Side-chain swaps in an antibody Fv against ribosomal protein uS15c

The starting design was an antibody Fv modelled against small ribosomal subunit protein uS15c, with its loops lying across the target's helices and C-terminal tail. All structures and outcomes described here are a structural model's predictions, plausible but not verified by experiment.

Target: MVKNSFISVIPQEEKNKGSVEFQVFSFTNKIRKLTSHLELHRKDYSSQIGLRRILGKRQRLLAYLSKKNRVRYKELIDQLGIREPKTR

Starting design: VH: EVQLVESGGGVVQPGGSLRLSCAASGFTFSDKDMHWVRQAPGKGLEWVSVIEAGDGDTYYADSVKGRFSISRDDSKNSLYLQMNSLRTEDTALYYCAKGRSQELSGGQYLYYGLDVWGQGTTVTVSS VL: QSVLTQPPSASGTPGQRVTISCSGSSSKIGLLSINWYQQLPGTAPKLLIYSNDIRPSGVPDRFSGSKSGTSASLAISGLQSEDEADYYCAASRNGRIHVFGGGTKLTVL

Backbone model:
């Protein structure tokens, strides 16, 4: 039997909402929702600014986690659908 | 508007080879990740492979790794699946599917599910 | 073998609300975005819900998705006979590797 490794690196949401991993998860959910909203409301300037701010906050947390624990960082971005920029 | 059309299915013996094709239209093919998903008769969906836009990185399900090879020709808007060392458990309807993605500011992308599917091409592996 | 578990069948009568569950082995789906696909008889799958609860354009608002903890759910309110289909939940890693649930056959009585 071959097991698929859906390895969760994020604690259950109720137990550890302050962690860097949970904050990245929360920001990613907000990004998905704002992006969906902006598909229907393309001229919503406030939401565009809000999206840019959240992207910046998430990027800062990801940079921190990448330095602190590379293995957990890789698992987190893999599970959340965040791809690293390709170096070239 | 967006369409995917698979071809190349057929009947082969175990150990044989087959090459599937998928013709795409109605979108910028070179910008999108492309997938193969299969469905055995009377069974559920099983993801098979992806080839990414851009650098063309490939990933495979463990069940086909080493036997199947995904490729694309962006100039022909075409996706391919080379299937070697076929087994009876590879018998299925094979779908071509387009990955849904959205570009964000700063060159970042969101990746979603599979938003457009073809009608599939049948592969039967039997003695 | 699927790591996402769905009931093999579900049923309801026209006008009712039906839910279809999707669960991973306890903690594994808690972090992933869940997509839902509808497969009408003899047709290719159609993306019904993405990112847990977002409907693509053209999907009626009587379809809704949710996720809580390790469990995801598809709800269909105002059930109609044309909703009779197979429904699959799916998760993806980085938009690359996709894992489908076993599917749920919905019968409209």
């Amino acid at each position: 039997m071959v097991k698929n490794s859906f390895i969760s690196v994020i604690p259950q949401e109720e137990k550890n909402k302050g962690s860097v991993e949970f904050q990245v998860f929360s920001f990613t959910n907000k990004i998905r929702k704002l992006t969906s909203h902006l598909e229907l409301h393309r001229k919503d300037y406030s939401s565009q600014i809000g999206l840019r701010r959240i992207l910046g906050k998430r990027q800062r947390l990801l940079a921190y986690l990448s330095k602190k624990n590379r293995v957990r960082y890789k698992e987190l971005i893999d599970q959340l659908g965040i791809r690293e920029p390709k170096t070239r | 508007e967006v369409q995917l059309v698979e071809s190349g299915g057929g009947v082969v013996q175990p150990g044989g080879s087959l090459r599937l094709s998928c013709a795409a239209s109605g979108f910028t093919f070179s910008d999108k990740d492309m997938h193969w998903v299969r469905q055995a008769p009377g069974k559920g969906l099983e993801w098979v492979s992806v080839i990414e836009a851009g650098d063309g990185d490939t990933y495979y399900a463990d069940s086909v790794k080493g036997r199947f090879s995904i490729s694309r020709d962006d100039s022909k808007n075409s996706l391919y699946l080379q299937m070697n060392s076929l087994r009876t458990e590879d018998t299925a309807l094979y779908y071509c599917a387009k990955g849904r993605s959205q570009e964000l500011s700063g060159g970042q992308y969101l990746y979603y599910g599979l938003d457009v599917w073809g009608q599939g091409t049948t592969v039967t592996v039997s003695s | 073998q699927s790591v996402l578990t769905q009931p093999p069948s579900a049923s309801g009568t026209p006008g009712q609300r039906v839910t279809i569950s999707c669960s991973g082995s306890s903690s594994k789906i808690g972090l992933l975005s869940i997509n839902w696909y509808q497969q009408l008889p003899g047709t290719a799958p159609k993306l019904l819900i993405y990112s847990n609860d977002i409907r693509p354009s053209g999907v009626p608002d009587r379809f809704s998705g949710s996720k809580s903890g390790t469990s995801a759910s598809l709800a269909i309110s105002g059930l109609q006979s044309e909703d009779e289909a197979d429904y699959y939940c799916a998760a993806s890693r980085n938009g690359r590797i996709h894992v489908f649930g076993g599917g749920t056959k919905l019968t409209v009585l």

Residues are numbered sequentially along each chain, not by an antibody scheme. Heavy-chain D33 and E52 formed salt bridges with R83 in the target's tail, and heavy-chain D55 and D57 paired with target K86. In CDR-H3, heavy-chain L104 rested on target L55, and heavy-chain L110 on target I31, R32 and T35. The light chain met the target around F6, R32, K33 and the stretch from E75 to R83. Each trial was compared with its parent, the best design up to that point.

Trial 1 made the swap heavy-chain D57E in CDR-H2 and ranked about level with the parent, which was retained. The aspartate had formed a salt bridge with target K86, whereas the longer glutamate only grazed it. Keeping the charge did not keep the contact, though the loss apparently cost little.

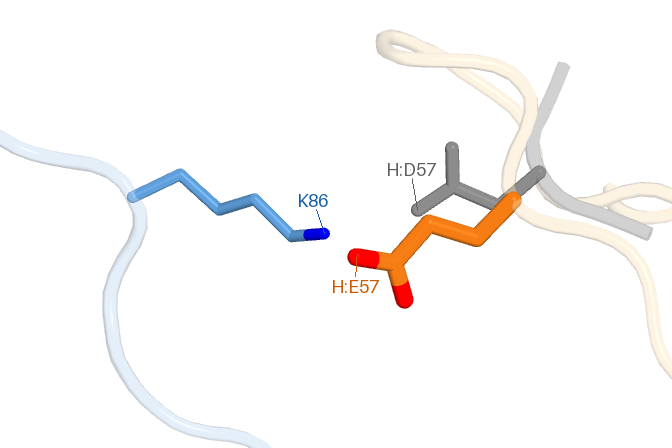
Heavy-chain D57E beside target K86, with the old side chain in gray, the new one in orange and the target residue in blue. The close-ups each come from a single predicted structure, whose polar contacts are dashed; the text counts only contacts that most of the models share.

Trial 2, heavy-chain Y109N/light-chain K28L, scored much like the parent and was not kept. The tyrosine had only brushed target G81, and neither the lysine nor either replacement held a lasting contact. The pose shifted, adding packing on target L55 while losing light-chain hydrogen bonds to target R32 and D78, changes that may have offset each other.

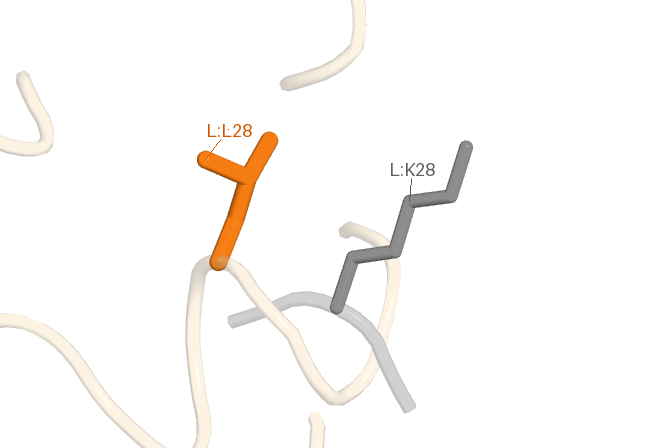
Light-chain K28L, with the old binder laid onto the new pose and no target residue near enough to draw.

In trial 3, light-chain G95I in CDR-L3 ranked worse and was dropped. The glycine had lain just within reach of target R83, but the variant could not be placed reliably, so its contacts offer no explanation. Glycine permits backbone angles that a branched residue resists, and the loop may have needed that freedom.

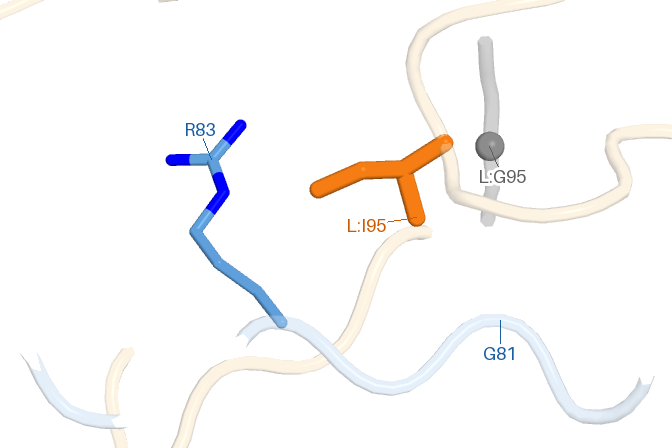
Light-chain G95I with target G81 and R83.

Trial 4 combined light-chain L32F/N94W and scored below the parent. The leucine had packed against target F6 and Q79, while the asparagine had hydrogen-bonded to the target backbone at D78, I82 and R83. The variant's pose was uncertain. Larger rings may have crowded the site or disrupted those bonds, but neither swap can be blamed individually.

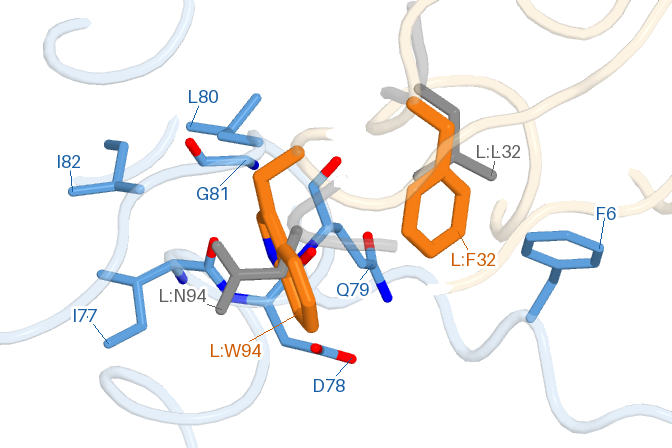
Light-chain L32F/N94W laid onto the parent's pose, with target F6 and I77 through I82.

Heavy-chain Y111D in CDR-H3, trial 5, left the ranking essentially unchanged, and the parent stayed. The tyrosine had leaned on target R83, which the aspartate scarcely reached despite its complementary charge. As the pose moved, heavy-chain Q108 gained hydrogen bonds to target L55 and Q59, while contacts with target T35, G81 and I82 were lost elsewhere. An acid placed near an arginine does not necessarily make a salt bridge.

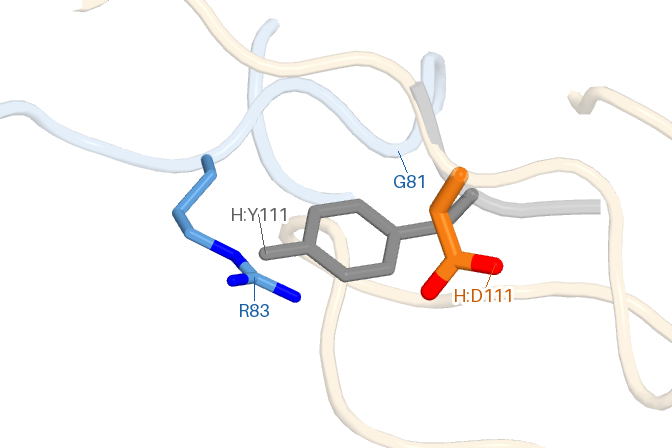
Heavy-chain Y111D with target G81 and R83.

Trial 6 introduced heavy-chain Q108D in CDR-H3, and the modelled interface improved, making this the new parent. The glutamine's hydrogen bond to target R58 gave way to glancing contact with target Q59 and P85, which alone does not explain the gain. New packing appeared elsewhere: heavy-chain Y112 on target R32, light-chain L31 on target Q12, and light-chain I54 on target K33. A short acid near target R58 may have suited the local charge and let the loops settle.

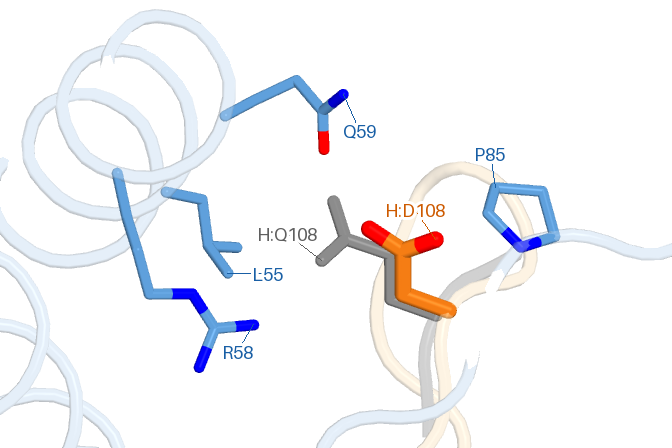
Heavy-chain Q108D with target L55, R58, Q59 and P85.

With heavy-chain D33N in CDR-H1, trial 7, the modelled interface deteriorated, and the swap was discarded. The aspartate had formed a salt bridge with target R83, and no dependable pose emerged with asparagine. Because the two side chains are nearly the same size, the negative charge was probably what mattered.

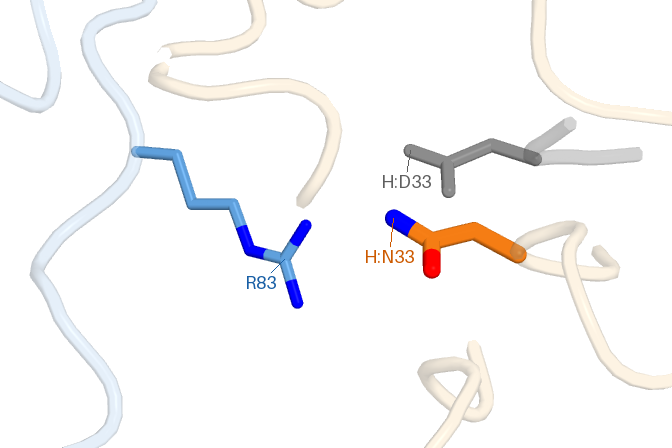
Heavy-chain D33N with target R83.

Trial 8, heavy-chain Y111I, ranked better and was carried forward. Isoleucine kept the packing against target R83 and added both packing and a backbone-to-backbone hydrogen bond with target G81. Heavy-chain E52, D57 and Q102 also gained contacts, although CDR-L1 lost some near the target's N-terminus. Since aspartate here had made no difference in an earlier parent, merely removing the ring seems insufficient. A compact hydrophobic side chain may have let the backbones approach while still covering the arginine.

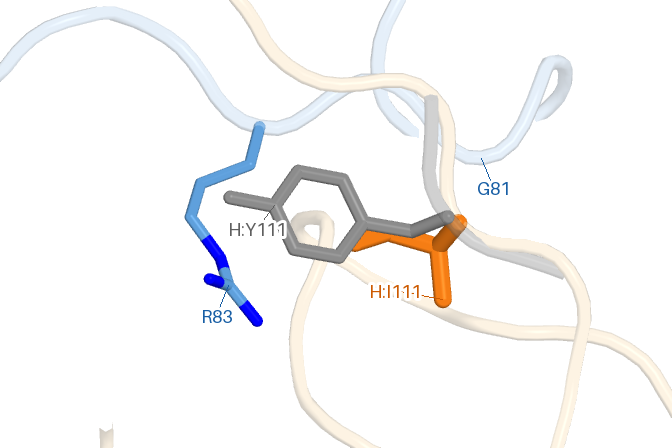
Heavy-chain Y111I with target G81 and R83.

In trial 9, light-chain L31Y in CDR-L1 scored above the parent and replaced it. The leucine had touched target E21 and F25, with a backbone hydrogen bond to target Q79. Tyrosine preserved these and extended the packing to target F22, L76 and Q79. Its broad ring probably covered this partly aromatic patch between helices more fully.

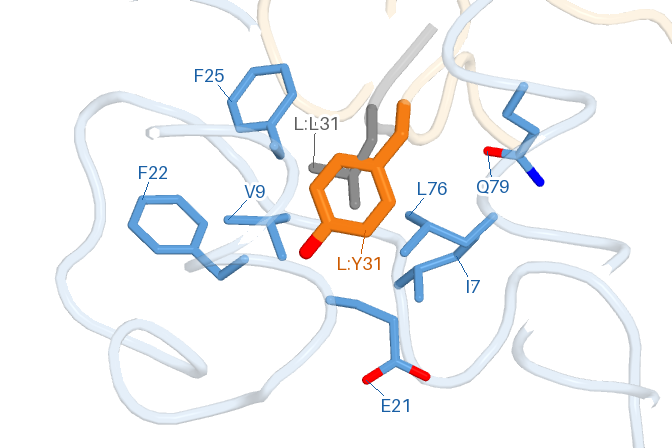
Light-chain L31Y with target residues including E21, F22, F25, L76 and Q79.

Trial 10 paired heavy-chain R100W/light-chain L32R and ranked better, so both swaps entered the parent. Heavy-chain W100 gave up the arginine's salt bridge with target E39 and found no stable partner. Light-chain R32 kept the leucine's packing on target Q79 and added a salt bridge with target D78. Light-chain framework residue K67 also paired with target E13, while hydrogen bonds from light-chain S33 and G95 disappeared. The contacts suggest a role for the new arginine, but this trial did not separate the swaps.

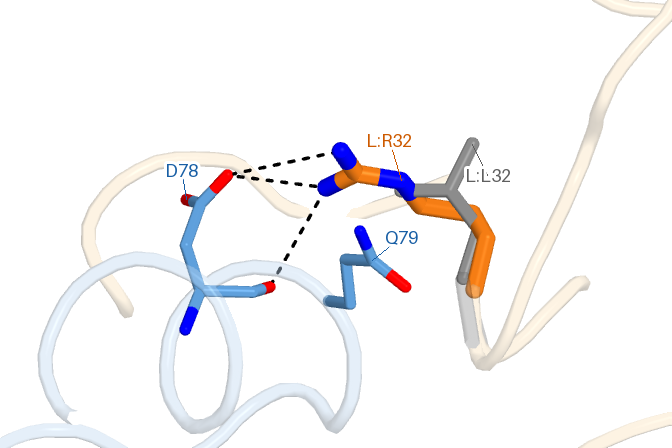
Light-chain L32R with target D78 and Q79.

Light-chain N94Y in CDR-L3, trial 11, scored about the same as the parent and was not adopted. By this stage the asparagine held only a hydrogen bond through its backbone to target D78. Tyrosine retained it and also lay against that residue, so extra contact brought no evident benefit.

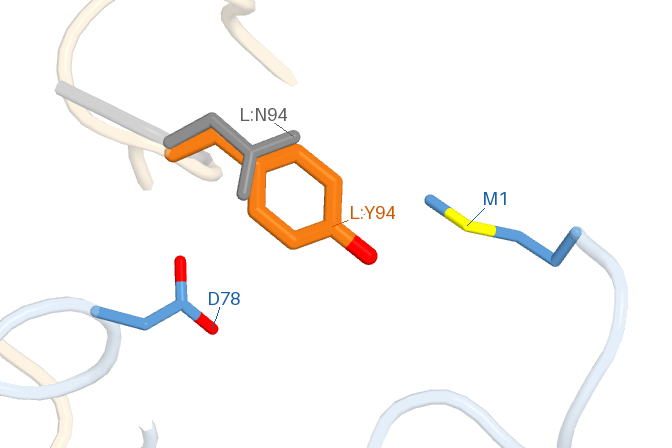
Light-chain N94Y with target M1 and D78.

Trial 12 made heavy-chain D108S, and the modelled interface deteriorated. In the current parent, the aspartate formed a salt bridge with target R58 and sat against target I82 and P85. Serine only skimmed these residues, and heavy-chain L110 lost its packing on target I82. Charge and fit, more than smallness, therefore seemed to underlie the aspartate's value.

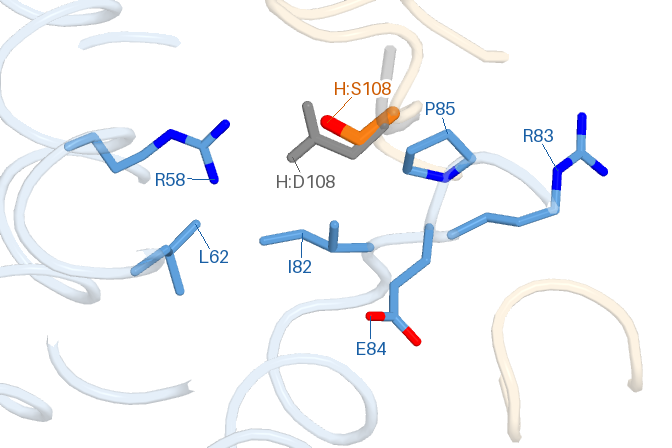
Heavy-chain D108S with target R58, L62 and I82 through P85.

Trial 13, heavy-chain E52D/D108G, ranked worse than the parent. The shorter acid at heavy-chain position 52 kept the salt bridges with target R83 and K86 but no longer packed against R83. The glycine lost the bridge to target R58, and heavy-chain L104 and L110 came away from target L55 and T28, respectively. The result is consistent with a preference for heavy-chain D108, although E52D may have contributed.

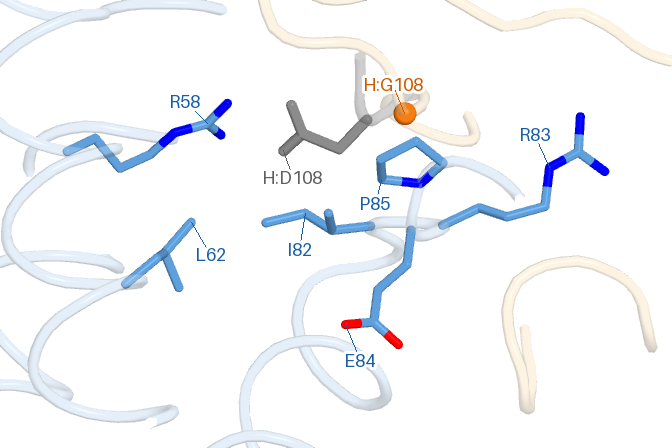
Heavy-chain D108G with target R58, L62 and I82 through P85.

In trial 14, heavy-chain G107S in CDR-H3 scored below the parent. Serine pressed against target P85, which the glycine had hardly met, but heavy-chain D108 lost its own packing there and heavy-chain D55 lost packing on target K86. The added side chain may have displaced more useful neighbours.

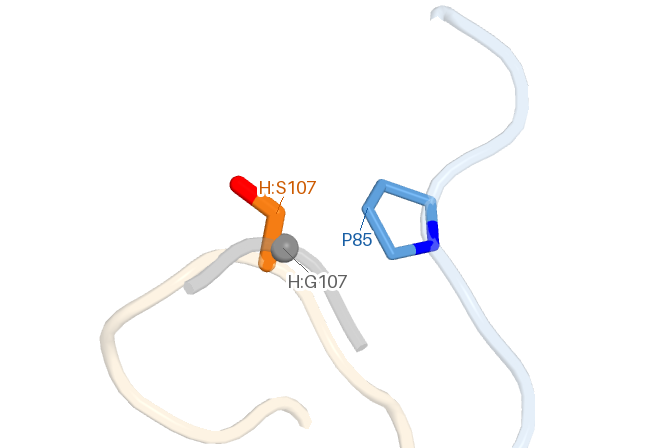
Heavy-chain G107S with target P85.

Trial 15 made light-chain R32S and ranked far worse, leaving the parent in place. Serine lost the salt bridge with target D78 and scarcely reached target Q79. Neighbouring light-chain S33 lost its backbone hydrogen bond to Q79 while gaining a hydrogen bond to target R32, and light-chain S51 and heavy-chain L110 also lost contacts. With only this position changed, the drop suggests that the arginine's reach and charge supported the surrounding interface.

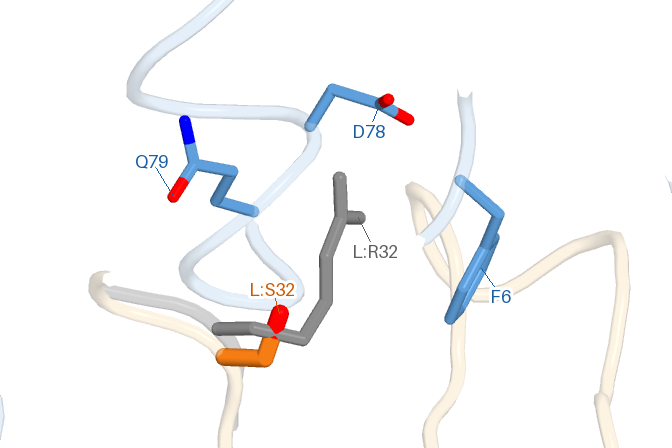
Light-chain R32S with target F6, D78 and Q79.

The best design overall came from trial 10 and carried heavy-chain R100W/Q108D/Y111I and light-chain L31Y/L32R. It ranked far better than the starting design, and its interface was predicted with confidence.

Final design: VH: EVQLVESGGGVVQPGGSLRLSCAASGFTFSDKDMHWVRQAPGKGLEWVSVIEAGDGDTYYADSVKGRFSISRDDSKNSLYLQMNSLRTEDTALYYCAKGWSQELSGGDYLIYGLDVWGQGTTVTVSS VL: QSVLTQPPSASGTPGQRVTISCSGSSSKIGYRSINWYQQLPGTAPKLLIYSNDIRPSGVPDRFSGSKSGTSASLAISGLQSEDEADYYCAASRNGRIHVFGGGTKLTVL

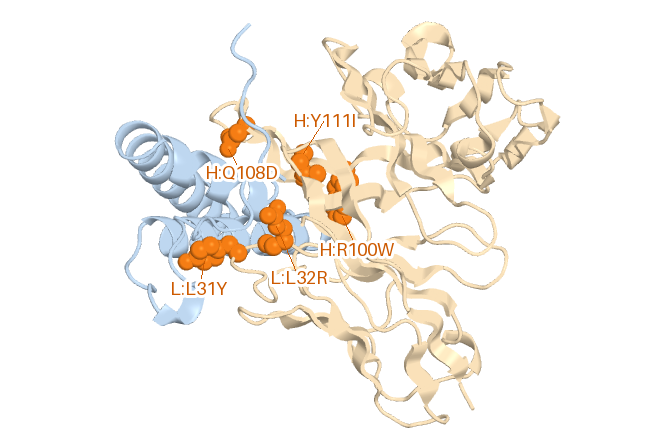
The whole final complex, with the target in pale blue, the binder in pale orange and side chains that differ from the start as orange spheres.

Against this target, the predictions favor acids facing the basic residues: heavy-chain D33, E52, D55 and D57 around target R83 and K86, and heavy-chain D108 at target R58. They favor a compact hydrophobic residue at heavy-chain position 111 against target G81 and R83, an aromatic ring at light-chain position 31 over target F22, F25 and L76, and a long positive side chain at light-chain position 32 reaching target D78 and Q79. Heavy-chain D57E and light-chain N94Y were tolerated, while the value of heavy-chain W100 remained unresolved. The predictions argue against neutralizing heavy-chain D33 or D108, shortening light-chain R32 to serine, or adding bulk at heavy-chain G107 or light-chain G95.